Designing a minibinder against an AbrB family regulator

The target is an AbrB family transcriptional regulator from Thermoprotei.

Target sequence: MYNLDMASGISRVRRVRRSMVITKLPYVTKIYINYQVLIPASLVKALNIENVWYADITIEYFGQEITLERVKLLRTRNTASRQFTIPKEVREKYGIKPLDEIKIKAIVPVE

Starting binder: SDDFFKEFKEFKKDFLENDGDLEEAQRFFDYMQKKFLKLGRVKDLKKFQKRFAKFRNEQLEEYQDDQ

Predicted structure:
């Protein structure tokens, strides 16, 4: 039943990725398991934050604005994509769960 | 069940061979999650989520192993 979809699924994912360019905030995305959030390479470049290691990040979650202070921007191999982790204190306080949707509203470099 | 993990294996191979980025991986995750949910295969979805998280961490410069 699903053998026909395997190759098609991979091709569809690649084709969609090539046609999408995200360059502006706000940016709506999902939280992965382990509370990691991806900042796409195109957005990192557009915001000129490739050399940034830490940032204050403002997100919106169920209508609430939350500022994540001095989170580390984790580097990825071969691309300008960055990741950050929702701090434990924040995810516990607001009941944030993996796969929930958030809106990234601001990324402000800090030391 | 086995077909979905074969899809993941093929995705990983293609991703590494073409210097893929995590935006592609994020879309692949969403695609697989949708398929598992449509079939009501919650156990397989949880297993996939854990394996995918490991794969995603392996793409970080600072996080190569299960540290």

Every structure and every effect on binding described here is a computational prediction, not a measurement.

What happens if the binder takes three swaps, D to G at position 19, E to D at 24 and R to I at 27? It ranks higher and becomes the incumbent, the design to beat. The starting binder cannot be placed reliably on the target, but now, on helix 2, I27 lies against the target's V13, V16 and R17, while D24 touches V13 and forms a salt bridge with R17. G19, in a loop, makes no lasting contact. Isoleucine plausibly suits those valines better than arginine does, though no swap can be credited individually.

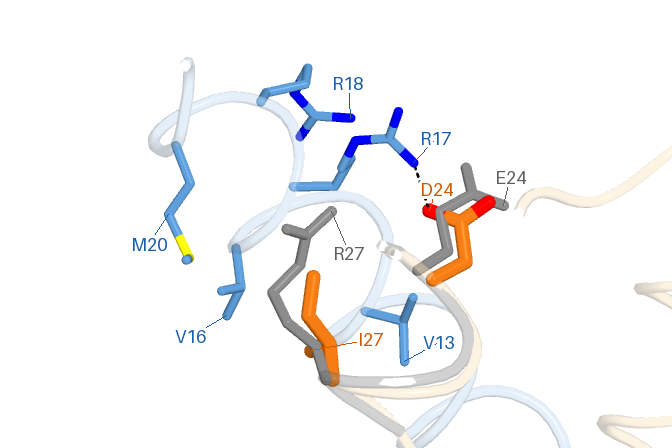
R to I at 27 and E to D at 24 near target V13, V16 and R17, with old side chains gray, new ones orange and target residues blue. Each close-up shows one of several predicted models, with close polar atoms joined by dashes; the description keeps to bonds found in a majority of the models.

What about F to N at position 29, Q to R at 49 and L to I at 60? The design ranks worse, and the incumbent stays. Before, F29 meets the target's Y32 and L99, Q49 its I33, and L60 its L74 and Q83. Afterward there is no dependable placement. Lost hydrophobic packing is one possible cause, but any of the swaps could be responsible.

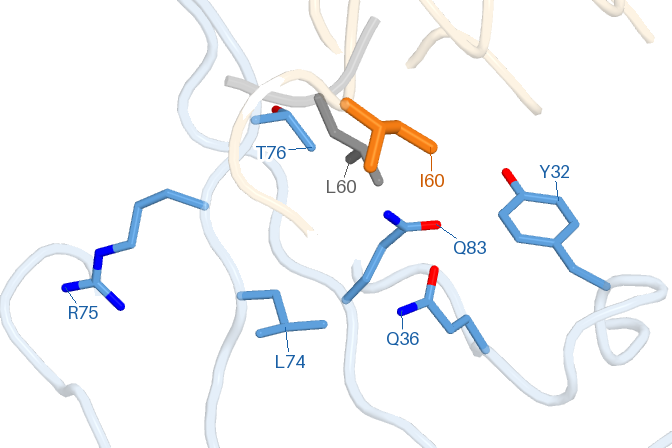
L to I at 60, near target L74 and Q83.

How does the binder fare with E to F at position 10, D to Q at 21 and I to M at 27? It is inferior by the score and is dropped. In the incumbent, E10 grazes the target's M6 and I10, D21 pairs with its R17, and I27 covers its valines. The variant has no reliable pose, perhaps because it gives up a charge pair and a compact, branched side chain together.

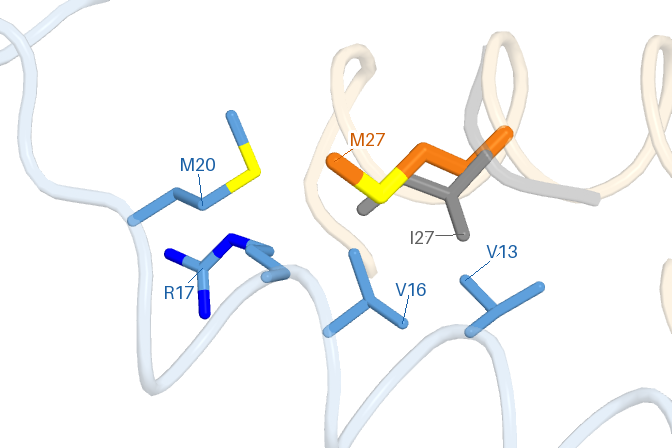
I to M at 27, near target V13, V16 and R17.

Suppose the swaps are E to K at position 10, E to Q at 23 and R to Y at 56? The ranking hardly moves, so none is kept. The binder shifts, with K10 reaching the target's S8. Q23 has a hydrogen bond to target R17 in place of a salt bridge, and Y56 rests against target Q36 and Q83, where arginine made hydrogen bonds. A flat result can conceal opposing effects.

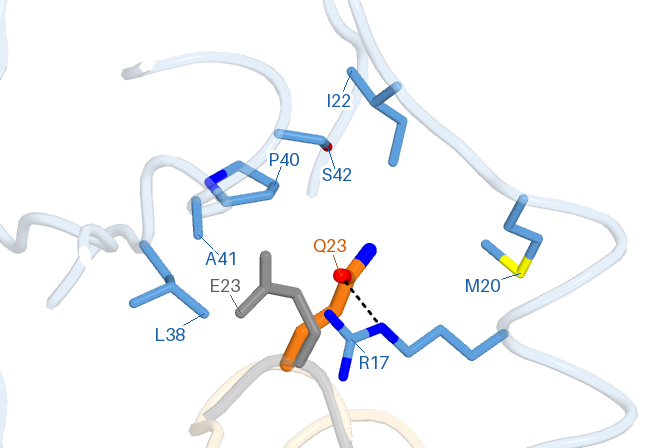
E to Q at 23, near target R17, L38 and P40.

What does E to Q at position 23 do alone? The design is predicted to bind far more tightly and takes over as incumbent. On helix 2, glutamate paired with the target's R17, touched L38 and P40, and bonded to the backbone of A41. Glutamine simply packs and hydrogen-bonds with R17, while binder D21 gains a bond to target S81. Since the binder's D21 and D24 already engage R17, another acid may cost more in repulsion and lost hydration than it returns.

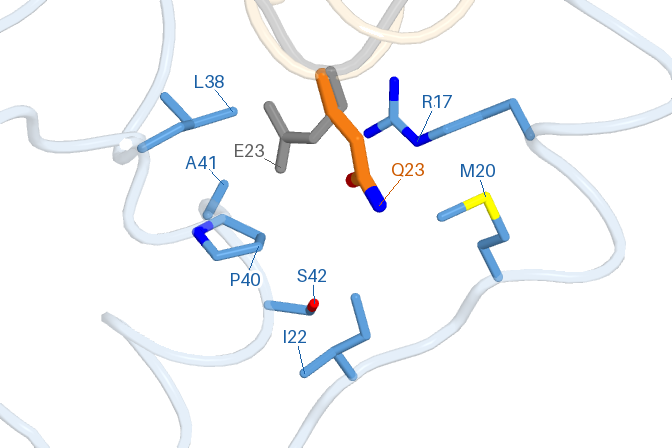
E to Q at 23, near target R17, P40 and A41.

And R to Y at position 56, added to this incumbent? The modelled interaction gets weaker, so arginine stays. From helix 3, it touches the target's Y32 and hydrogen-bonds to Q36 and Q83, whereas tyrosine engages only Q83. The rigid ring seems less able to span these partners.

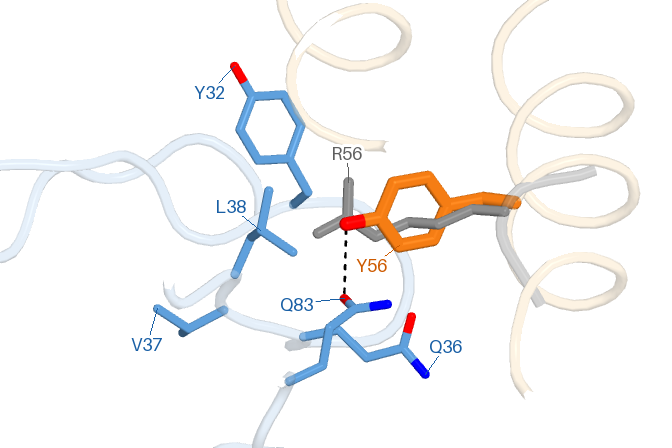
R to Y at 56, near target Y32, Q36 and Q83.

What follows from Q to L at position 26 with Y to G at 63? The pair ranks better, and both are carried forward. On helix 2, L26 meets the target's Y32 and L38 just as glutamine did, but offers them a nonpolar surface. G63 gives up a faint contact with target L74, and its loop neighbor Q64 gains a bond to the backbone of target R75. Better hydrophobic matching, a more flexible loop or both could explain the gain.

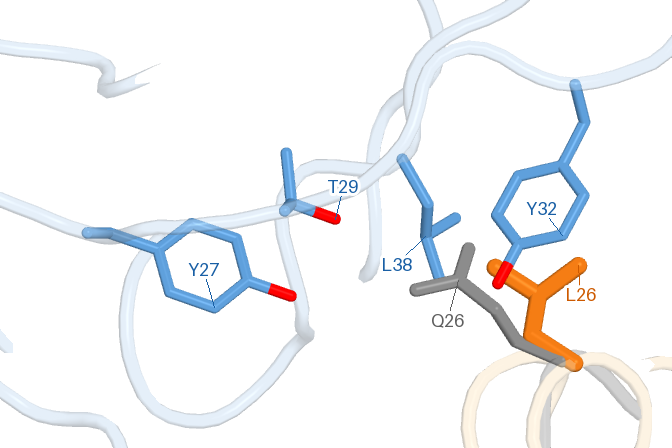
Q to L at 26, near target Y32 and L38.

How about D to N at position 66? The score is essentially level, and the swap is not adopted. This residue near the binder's end goes from no stable contact to brushing the target's L74 and T85, probably too little to matter.

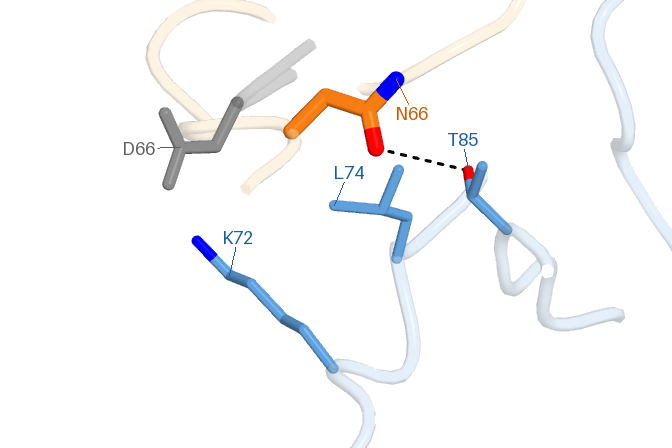
D to N at 66, near target L74 and T85.

What comes of F to L at position 11? The design ranks far lower and is discarded. F11, on helix 1, only skims the target's I10 and V13, yet with leucine the binder has no reliable placement. Such light contacts do not explain the loss. The ring might support the binder's own fold.

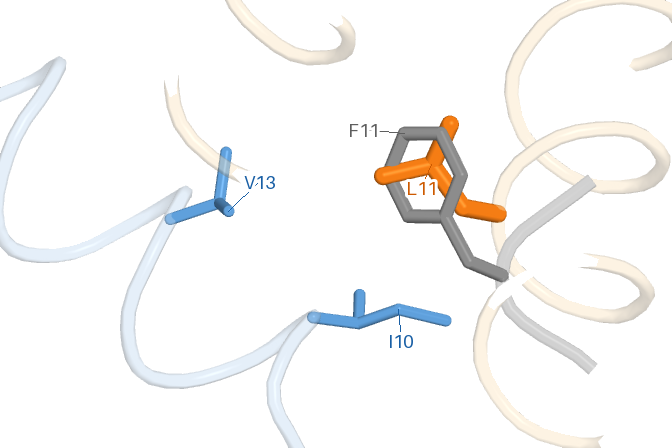
F to L at 11, near target I10 and V13.

Where does N to E at position 18 lead? To weaker predicted binding, so asparagine remains. A glancing contact from helix 1 to the target's R14 becomes a salt bridge, but binder D14 loses its own bridge to that arginine, and I27 and Y31 lose some packing. The new acid appears to compete for a partner already taken.

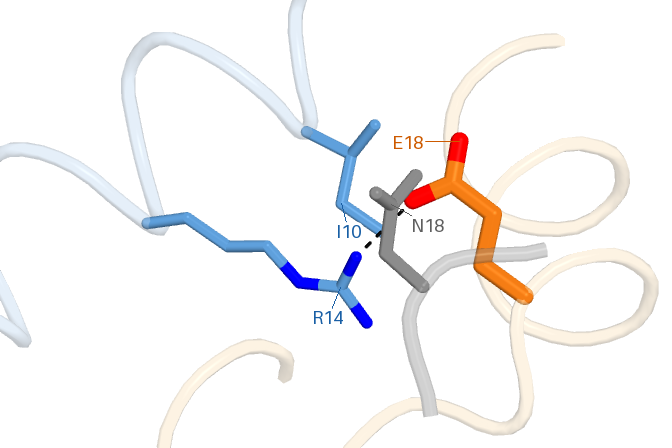
N to E at 18, near target I10 and R14.

What of Q to N at position 64? It ranks about the same, leaving the incumbent in place. Either amide lets this loop lie against the target's L74 and R75 and bond to the R75 backbone. An added backbone hydrogen bond to target K72 brings no evident benefit.

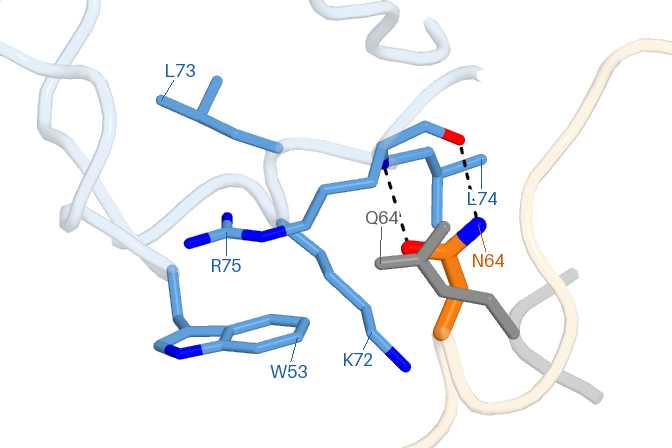
Q to N at 64, near target K72, L74 and R75.

How does a round with D to E at position 14 and A to S at 53 turn out? It is far inferior by the score, and neither swap survives. E14 keeps aspartate's contacts with the target's I10 and R14, and S53, like alanine, hardly reaches its I33 and N34. Elsewhere, I27 loses target M20 and Q64 its bond to target R75, while other contacts form. These changes do not clearly account for so large a drop.

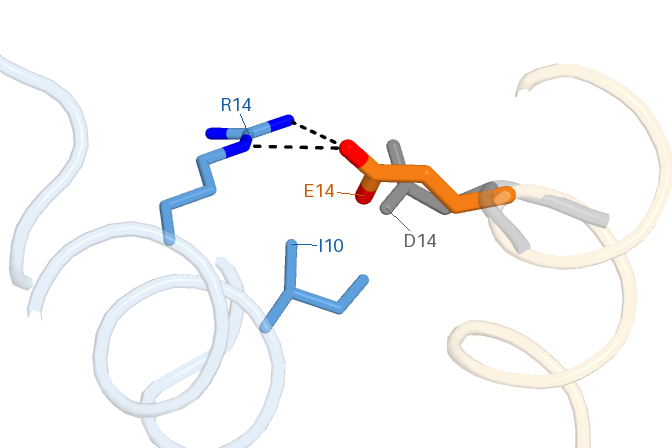
D to E at 14, near target I10 and R14.

What if R to Y at position 56 returns, now alongside L26 and G63? This time the ranking is about unchanged, and arginine is retained. Both side chains touch the target's Q36 and hydrogen-bond to Q83. Arginine makes fewer contacts in this incumbent than before, so there may be less to lose.

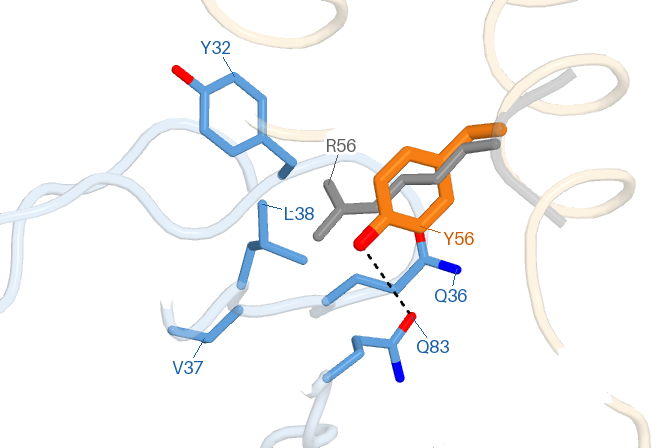
R to Y at 56, near target Q36 and Q83.

What is the effect of L to W at position 26? The modelled interaction gets much weaker, and leucine stays. Tryptophan contacts the target's K30 and Y32 but leaves L38, and binder D30 loses its salt bridge to K30 and its hydrogen bond to Y32. The bulky ring probably crowds out these polar contacts.

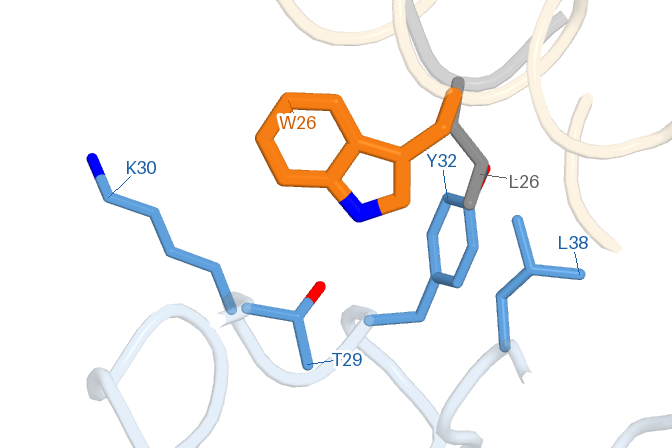
L to W at 26, near target K30, Y32 and L38.

And Q to D at position 23? The design is predicted to bind far more weakly and is set aside. Glutamine here lies against the target's R17, M20 and L38. Aspartate abandons M20 and L38, touches P40, pairs with R17 and bonds to the A41 backbone, much as glutamate did. Both acids trail glutamine badly, suggesting that the trouble is charge more than length.

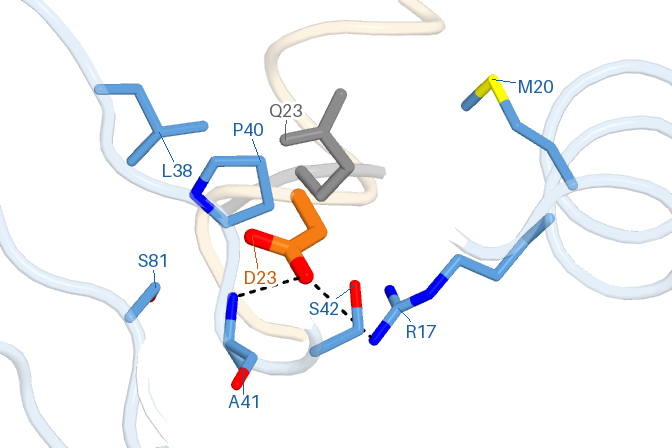
Q to D at 23, near target R17, M20 and L38.

What results from D to E at position 14, E to A at 58 and E to I at 61? The combination ranks lower and is not kept. E14 holds the same partners, A58 and I61 preserve backbone bonds to the target's R77 and R75, and I61 adds packing on its T76 and R77. As in the earlier round with E14, binder I27 loses target M20, which casts suspicion on that swap without isolating it.

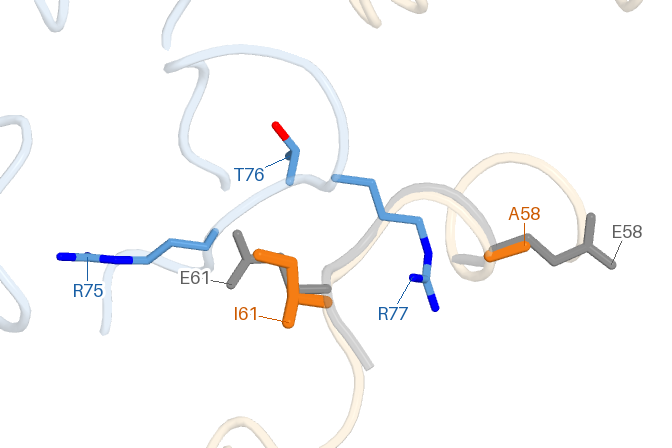
E to I at 61 and E to A at 58, near target R75, T76 and R77.

How does Q to F at position 33 fare? Predicted binding is much the same, and the incumbent holds. From helix 2, the ring settles against the target's L99, which glutamine only grazed, but binder F29 loses that same contact. One contact apparently just replaces another.

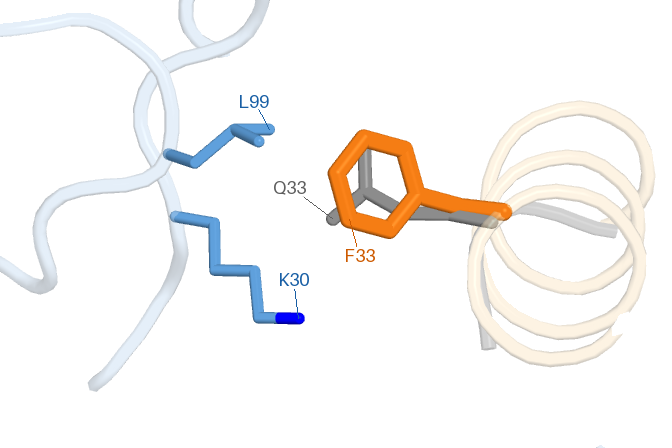
Q to F at 33, near target K30 and L99.

The best design overall carries G19, Q23, D24, L26, I27 and G63. It ranks far higher than the start, and its interface is predicted with confidence.

Final binder: SDDFFKEFKEFKKDFLENGGDLQDALIFFDYMQKKFLKLGRVKDLKKFQKRFAKFRNEQLEEGQDDQ

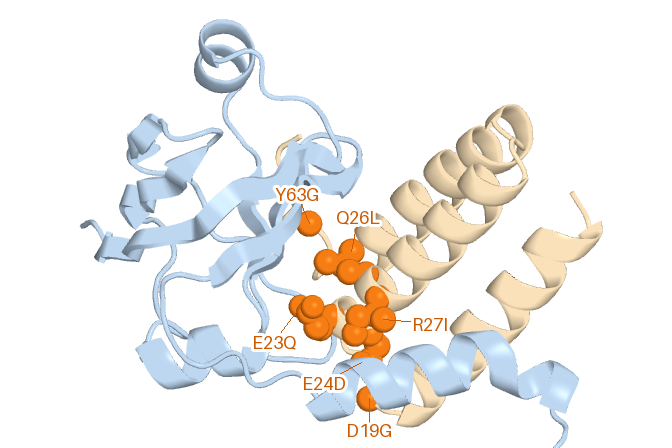
The final complex, with the target pale blue, the binder pale orange and side chains that differ from the start as orange spheres.

So what does this target want? The predictions favor a helix 2 with moderately sized hydrophobic side chains: I27 against the target's V13, V16 and M20, and L26 against its Y32 and L38, although both arrived with other swaps. The clearest preference is for neutral glutamine at 23, flanked by the acids D21 and D24, which pair with target R17.

Around that center, the favored binder keeps an aromatic F11, with D14 paired to target R14, F29 and D30 on target Y32, and R56 bonded to target Q83. Binder residues 58 to 61 hold the target's R75 and R77 through backbone bonds, with L60 against its L74. The predictions argue against an acid at 23, a competing acid at 18, tryptophan at 26 and leucine at 11, and they give little reward for a new contact that displaces an existing one.